The target was the ferredoxin component of carbazole 1,9a-dioxygenase from Sphingomonadales, a small electron-transfer protein.

Target sequence: MTRHRLATLDDVPETGSKAFDVDGRSVLVCRSSAGVFAIENMCSHAYALLEGGKVKGPYIFCPLHGIRFNMRDGTPNGTLTKKPIAVYETELIGDEIYADIPND

Starting minibinder, 76 residues: LSGLSKKVRDLIAELKKKEPDFINTFLAEFEKLINAGEMTVDQLAALILDFAAVTRFMEDTGKEILEEDLKAYEAQ

Co-folded model of the target and the binder:
């Protein structure tokens, strides 16, 4: 794990997401009423990006298949997939968003 | 999308008023997958019900969503 400074709060829509490249890994930073999240920017069901998906509370809905992922633990809802997405630990220092990203 | 219940069709109409770009894009992509035999109408219905339940829960309560509260809300 390496801590990366990904963005400021102003870089991410208040209810939405933005993808960032972290050493070749696409990391999606999401904001909602439930907080700030950093997740894998790929739906585990197919090769769909999660960027542009609808963010509601602790959830994001995949824009292609509508699968609901819990952004706190990466778990999917429903039967289309049981494979979770990666969730990265985040820290907000001032208005700067940090996340712990695997060194792969 | 033949085979959708009236309940699901009514929910789609409601959701189109609230989030037209997301819902219209979602339906168009899912229609392609159904036509290709990769997804079913029943799977579309389940996803619409889930999206609507979360949307309505947040509108009705203003609360942060807890999984047990969402399940209780969906059972009504």
């Amino acid at each position: 794990m390496t801590r990366h400074r990904l963005a400021t709060l102003d870089d991410v829509p208040e209810t939405g997401s933005k993808a960032f490249d972290v050493d070749g890994r696409s990391v999606l930073v999401c904001r909602s009423s439930a907080g700030v999240f950093a997740i894998e920017n790929m739906c585990s069901h197919a090769y769909a990006l999660l960027e542009g998906g609808k963010v509601k509370g602790p959830y994001i809905f995949c824009p292609l298949h509508g699968i609901r992922f819990n952004m706190r633990d990466g778990t999917p809802n429903g039967t289309l997939t049981k494979k979770p997405i990666a969730v990265y630990e985040t820290e907000l220092i001032g208005d700067e968003i940090y996340a712990d990203i695997p060194n792969d | 999308l033949s085979g959708l219940s009236k309940k699901v069709r009514d929910l789609i109409a409601e959701l189109k008023k609230k989030e037209p770009d997301f819902i219209n894009t979602f339906l168009a992509e899912f229609e392609k997958l159904i036509n290709a035999g990769e997804m079913t109408v029943d799977q579309l219905a389940a996803l619409i019900l889930d999206f609507a339940a979360v949307t309505r829960f947040m509108e009705d309560t203003g609360k942060e969503i807890l999984e047990e509260d969402l399940k209780a809300y969906e059972a009504q």

The site covered the target's strands and loops from K54 to R68, where basic side chains accompanied Y59, F61 and H65, and extended to R72, N77, T79 and L80. The binder met it mainly with helices 2 and 3 and their flanking loops. All structures and binding effects described here are computed predictions, not experimental findings. Each round edited the parent, meaning the best design up to that point.

## Round 1: F26M+L66K

Binder F26, in helix 2, rested against target H65 and G66, while loop residue L66 had no steady partner. The pair was predicted to strengthen binding and became the parent. M26 kept only the H65 contact, and K66 grazed target Y59. These contacts did not explain the gain, and neither edit could be credited alone.

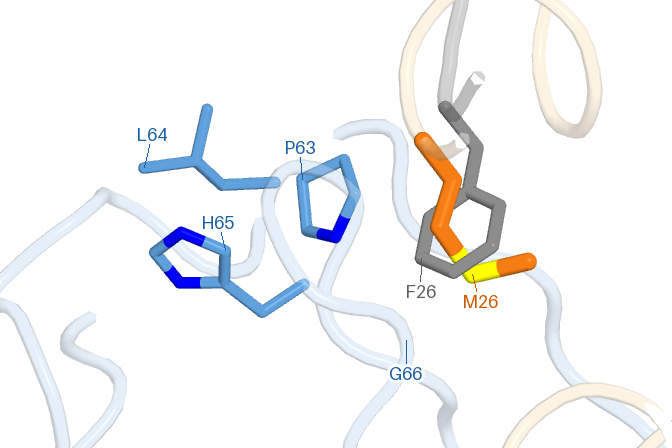
F26M beside target P63, L64, H65 and G66, with the old side chain gray, the new one orange and target residues blue. Only one of the repeated predictions is pictured each time, with dashes for its possible hydrogen bonds; the discussion ignores those that don't recur across predictions.

## Round 2: F51N

In binder helix 3, F51 lay against target K54, K56 and F61. Predicted binding hardly moved, and the parent stayed. N51 still touched F61 and hydrogen-bonded to K56, perhaps offsetting the missing ring, although binder E19 lost its salt bridge to K54.

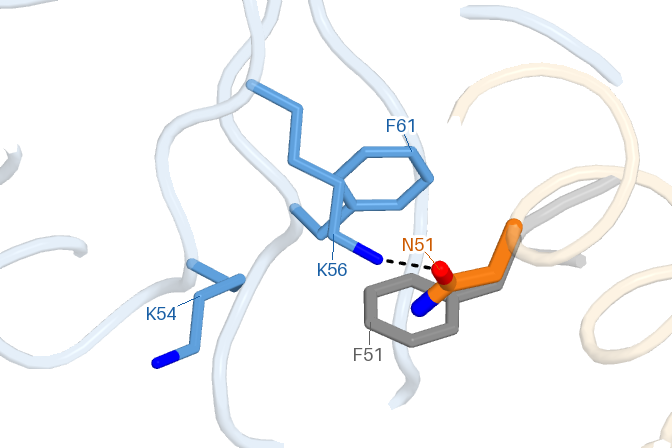
F51N with target K54, K56 and F61.

## Round 3: E67T+L70F

In binder helix 4, E67 hydrogen-bonded to target Y59 and paired with R68, while L70 touched Y59. The edits left predicted binding about level and were dropped. T67 hydrogen-bonded to target R72, which lost its salt bridge with binder E64, and F70 stayed on Y59, suggesting an even trade.

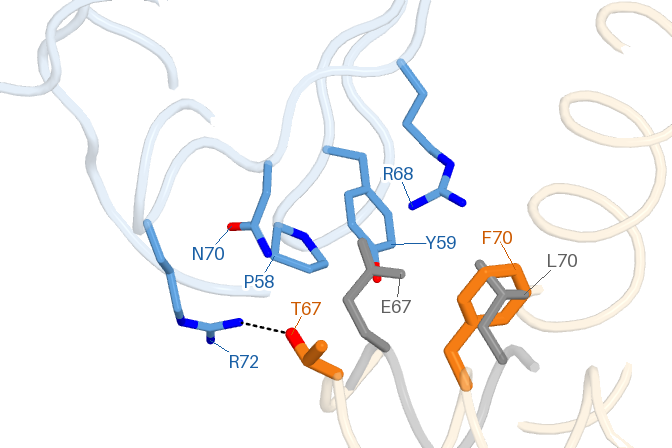
E67T+L70F with target P58, Y59, R68, N70 and R72.

## Round 4: E19Q+V54D

The binder's loop residue E19 formed salt bridges with target K54 and K56, and V54 in helix 3 sat against target K56, Y59 and F61. This combination was predicted to weaken binding greatly, and the binder could not be placed reliably. Neutralizing the lysines' partner or pressing a carboxylate against aromatic rings could each have been responsible.

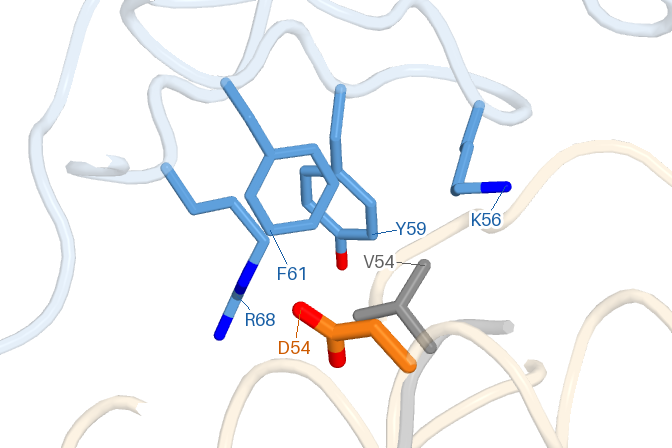
V54D laid onto the parent's pose, with target K56, Y59, F61 and R68.

## Round 5: T55K+E67G

Binder T55, in helix 3, hydrogen-bonded to target K56, while E67 engaged target Y59 and R68. Predicted binding weakened sharply, leaving no trustworthy model of the complex. The new lysine may have repelled K56, or glycine may have loosened helix 4; the round could not separate them.

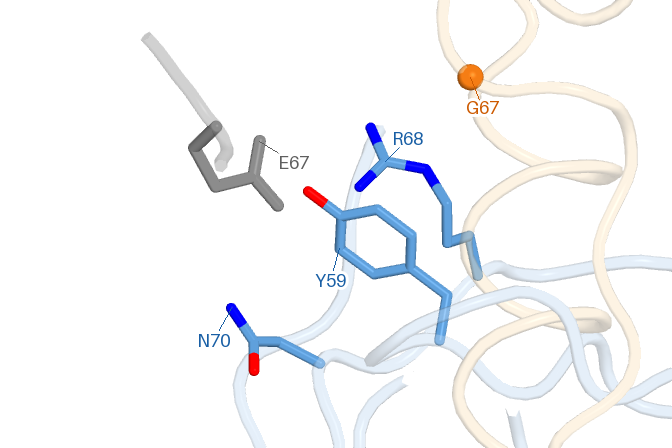
E67G laid onto the parent's pose, with target Y59, R68 and N70.

## Round 6: E19Y

Binder E19, the partner of target K54 and K56, was now changed alone. Tyrosine was predicted to weaken binding severely, and the binder's position became uncertain. As in round 4, the charge was gone, suggesting that these lysines favored an acid opposite them.

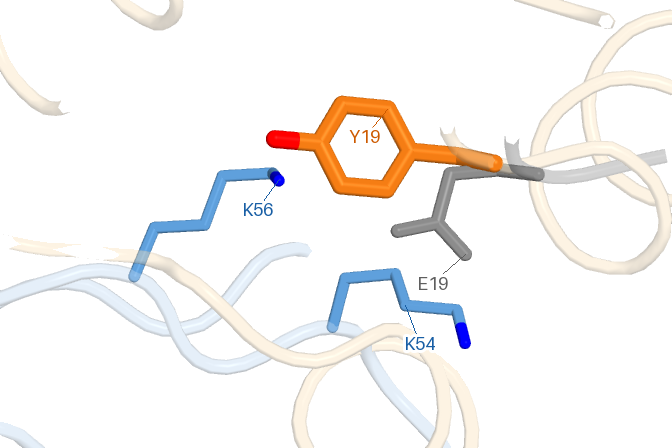
E19Y laid onto the parent's pose, with target K54 and K56.

## Round 7: D50W

From binder helix 3, D50 made a salt bridge to target R68 and a hydrogen bond to N77. A large weakening of binding was predicted, with no dependable placement. The bulky indole probably fitted this polar spot poorly and could not replace the carboxylate as a hydrogen-bond acceptor.

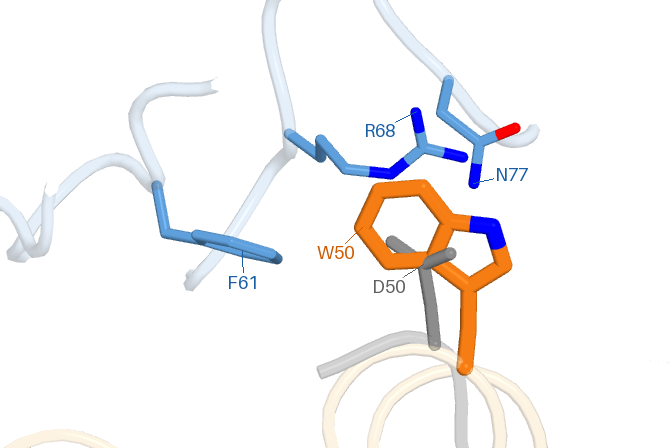
D50W laid onto the parent's pose, with target F61, R68 and N77.

## Round 8: I65P

Binder I65, in the loop before helix 4, leaned on target P58 and Y59. Proline was predicted to strengthen binding greatly and was carried forward. P65 touched Y59 and added a backbone hydrogen bond to it, while binder E64 settled against P58 and binder E67 lost its hydrogen bond to Y59. Proline restricts the backbone, so it may have held the loop in a shape suited to this surface.

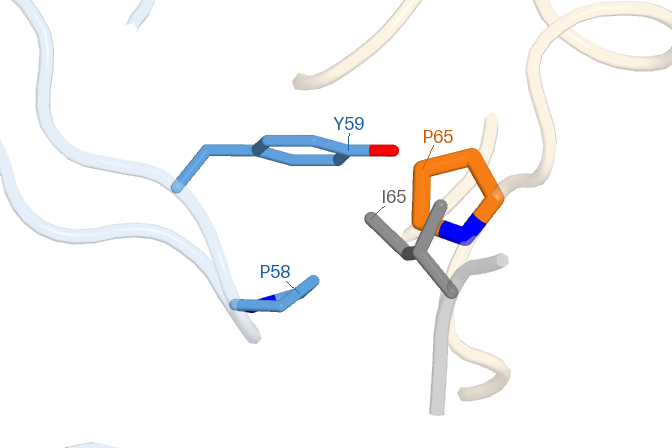
I65P with target P58 and Y59.

## Round 9: V54L+P65V

In the new parent, V54 touched target K56 and F61, and P65 held target Y59. Together the edits were predicted to weaken binding greatly. Binder L54 additionally reached Y59, but V65 lost Y59 and only brushed target S33, and binder E64 left target P58. A loosened loop was a plausible cause, though crowding by leucine could not be excluded.

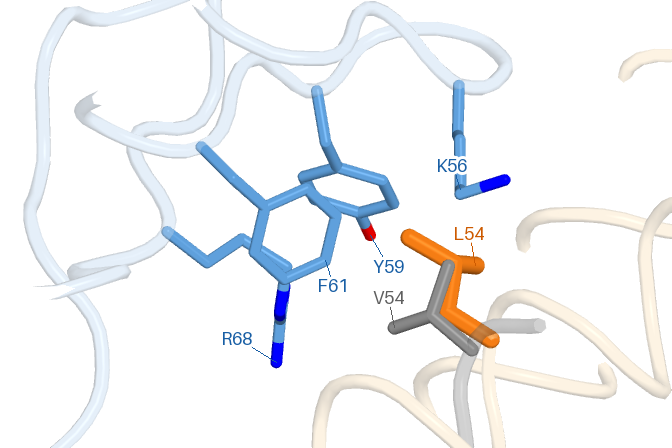
V54L with target K56, Y59, F61 and R68.

## Round 10: V54K

Binder V54, against target K56 and F61, was next edited alone. Predicted binding was far weaker, and no reliable complex emerged. A long cation probably suited neither the aromatic surface nor the nearby lysine.

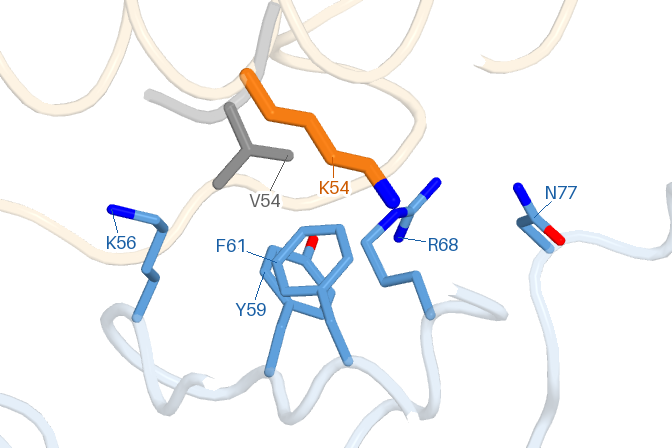
V54K laid onto the parent's pose, with target K56, Y59, F61, R68 and N77.

## Round 11: E67S

Binder E67 retained just its salt bridge to target R68. Serine made no appreciable difference to predicted binding and was not kept. S67 had no lasting contact, so the bridge appeared dispensable in this parent.

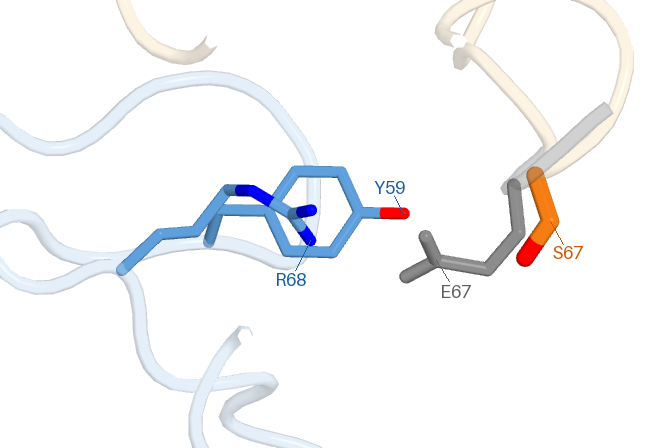
E67S with target Y59 and R68.

## Round 12: L70W

Binder L70 only skimmed target Y59 and R68. The edit was predicted to weaken binding. W70 pressed against both and hydrogen-bonded to Y59, but binder E64 lost target P58 and R72, and binder M58 lost target G57. Accommodating the ring may have disturbed the neighboring loop, outweighing contacts gained here and elsewhere.

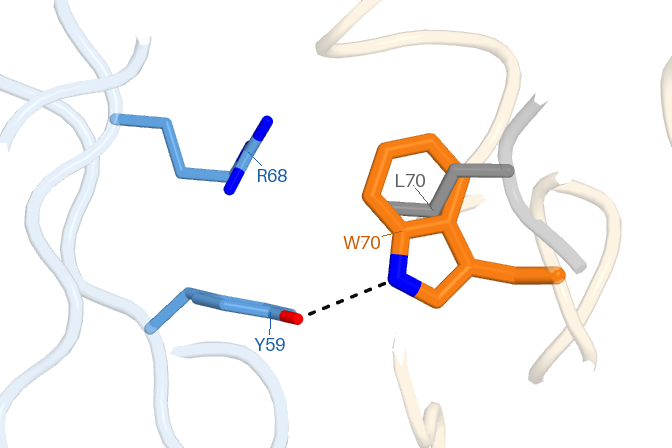
L70W with target Y59 and R68, the old binder laid onto the new pose.

## Round 13: D50E

Binder D50 still engaged target R68 and N77. With glutamate, predicted binding was essentially unchanged, so aspartate stayed. E50 gave up R68 but hydrogen-bonded to target N77 and T79. Polar bonding to this loop seemed to matter more than that particular salt bridge.

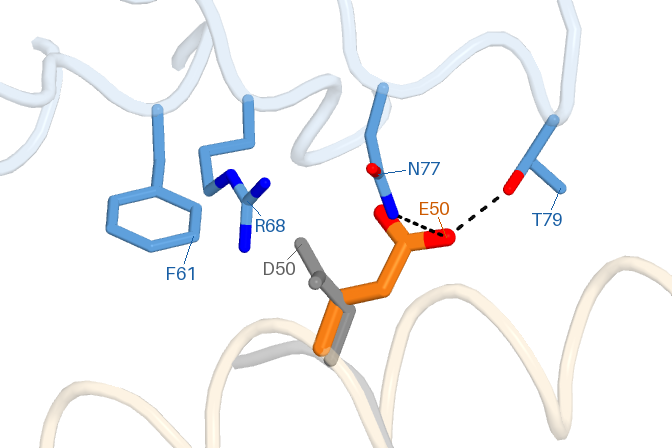
D50E with target F61, R68, N77 and T79.

## Round 14: F30N

In binder helix 2, F30 lay against target H65. Asparagine was predicted to strengthen binding greatly and joined the parent. N30 kept that contact and added a hydrogen bond to the H65 backbone, while binder Q43 traded contact with target L80 for a hydrogen bond to T79. The amide probably satisfied a backbone group that a phenyl ring could not.

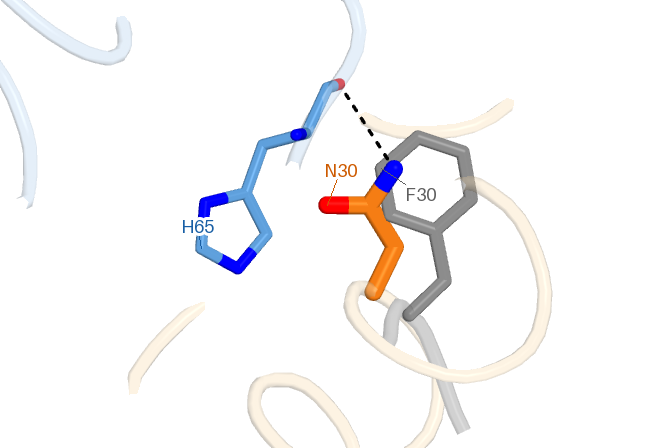
F30N with target H65.

## Round 15: F51L

Binder F51 still spanned target K54, K56 and F61. Leucine was predicted to leave binding much as it was, and was not adopted. L51 retained K56 and F61, while binder E19 again lost its bridge to K54. As in round 2, the ring appeared optional.

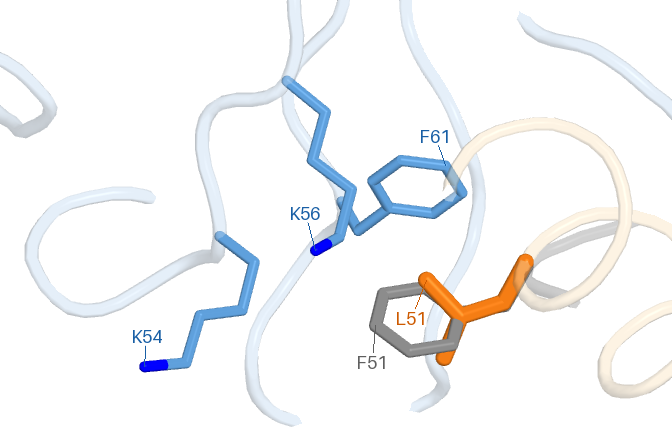
F51L with target K54, K56 and F61.

## Round 16: E64D

The binder's loop residue E64 touched target P58 and paired with R72. Predicted binding held steady, and the parent stood. The shorter D64 lost R72 but kept P58, met target A34 and hydrogen-bonded to S33. Target Y59 switched its hydrogen bond from binder P65 to E67, and these exchanges apparently balanced.

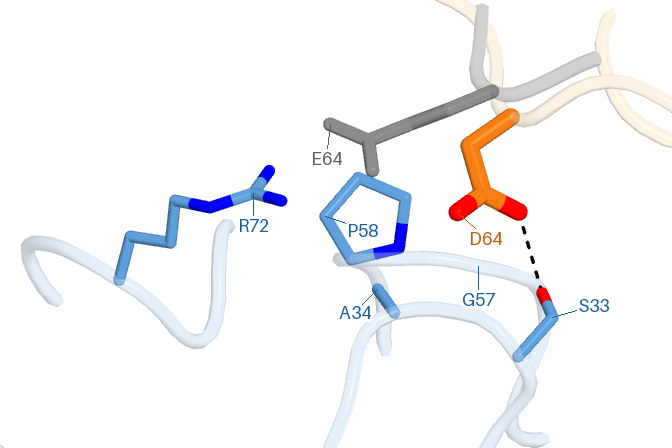
E64D with target S33, A34, G57, P58 and R72.

## Round 17: F22Y

Binder F22, in helix 2, nestled among target K54, F61, P63 and G66. No real change in binding was predicted, and phenylalanine remained. Y22 kept K54 and P63 and hydrogen-bonded to the target's C62 backbone, perhaps just repaying the lost packing.

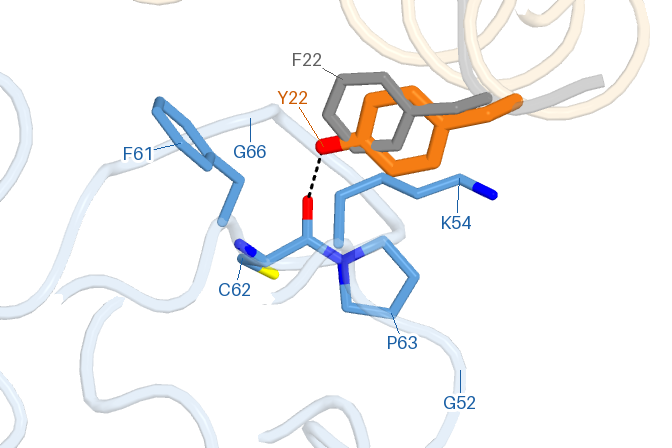
F22Y with target G52, K54, F61, C62, P63 and G66.

## Round 18: M26S

Binder M26 rested on target H65. Serine left predicted binding about the same and was not retained. S26 still touched H65, so a long side chain seemed unnecessary.

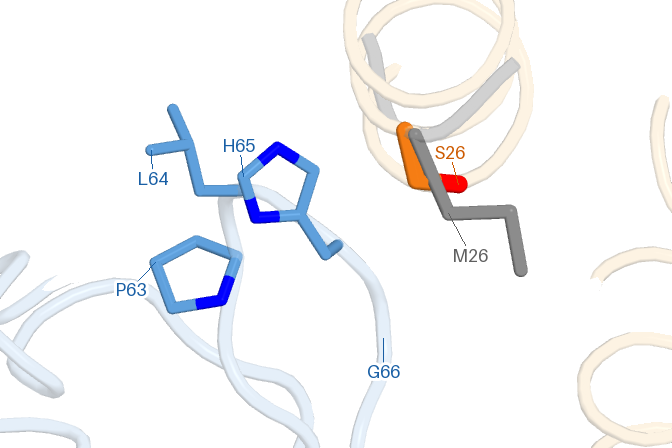
M26S with target P63, L64, H65 and G66.

## The final design and the target's preferences

The best design came from round 14, carried F26M+F30N+I65P+L66K, and was predicted to bind far more strongly than the start, with a confidently modelled interface.

Final sequence: LSGLSKKVRDLIAELKKKEPDFINTMLAENEKLINAGEMTVDQLAALILDFAAVTRFMEDTGKEPKEEDLKAYEAQ

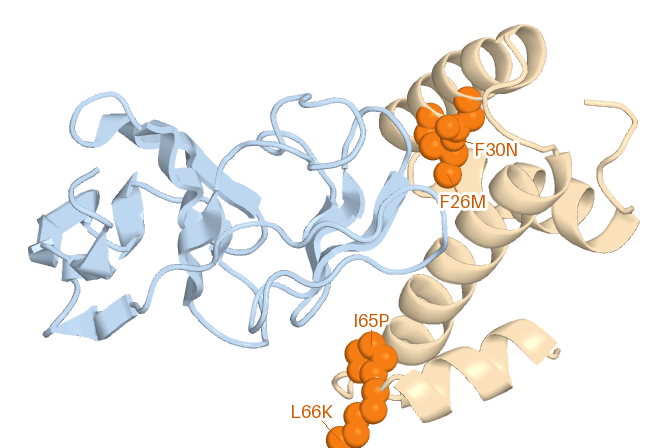
The final complex, with the target pale blue, the binder pale orange and side chains differing from the start as orange spheres.

The predictions favored proline at binder position 65, against target Y59, and asparagine at 30, bonded to the backbone of target H65. They also favored an acid at binder 19 facing target K54 and K56, either acid at 50 near target N77, and a compact nonpolar valine at 54 against target K56 and F61.

Binder positions 22, 26, 51 and 64 tolerated the alternatives tried, and 67 accepted serine. The predictions argued against tyrosine at 19, lysine at 54 and tryptophan at 50 or 70, and against E19Q+V54D, T55K+E67G and V54L+P65V as pairs. Overall, they favored matched charges, a backbone hydrogen bond and, probably, a constrained loop over added bulk.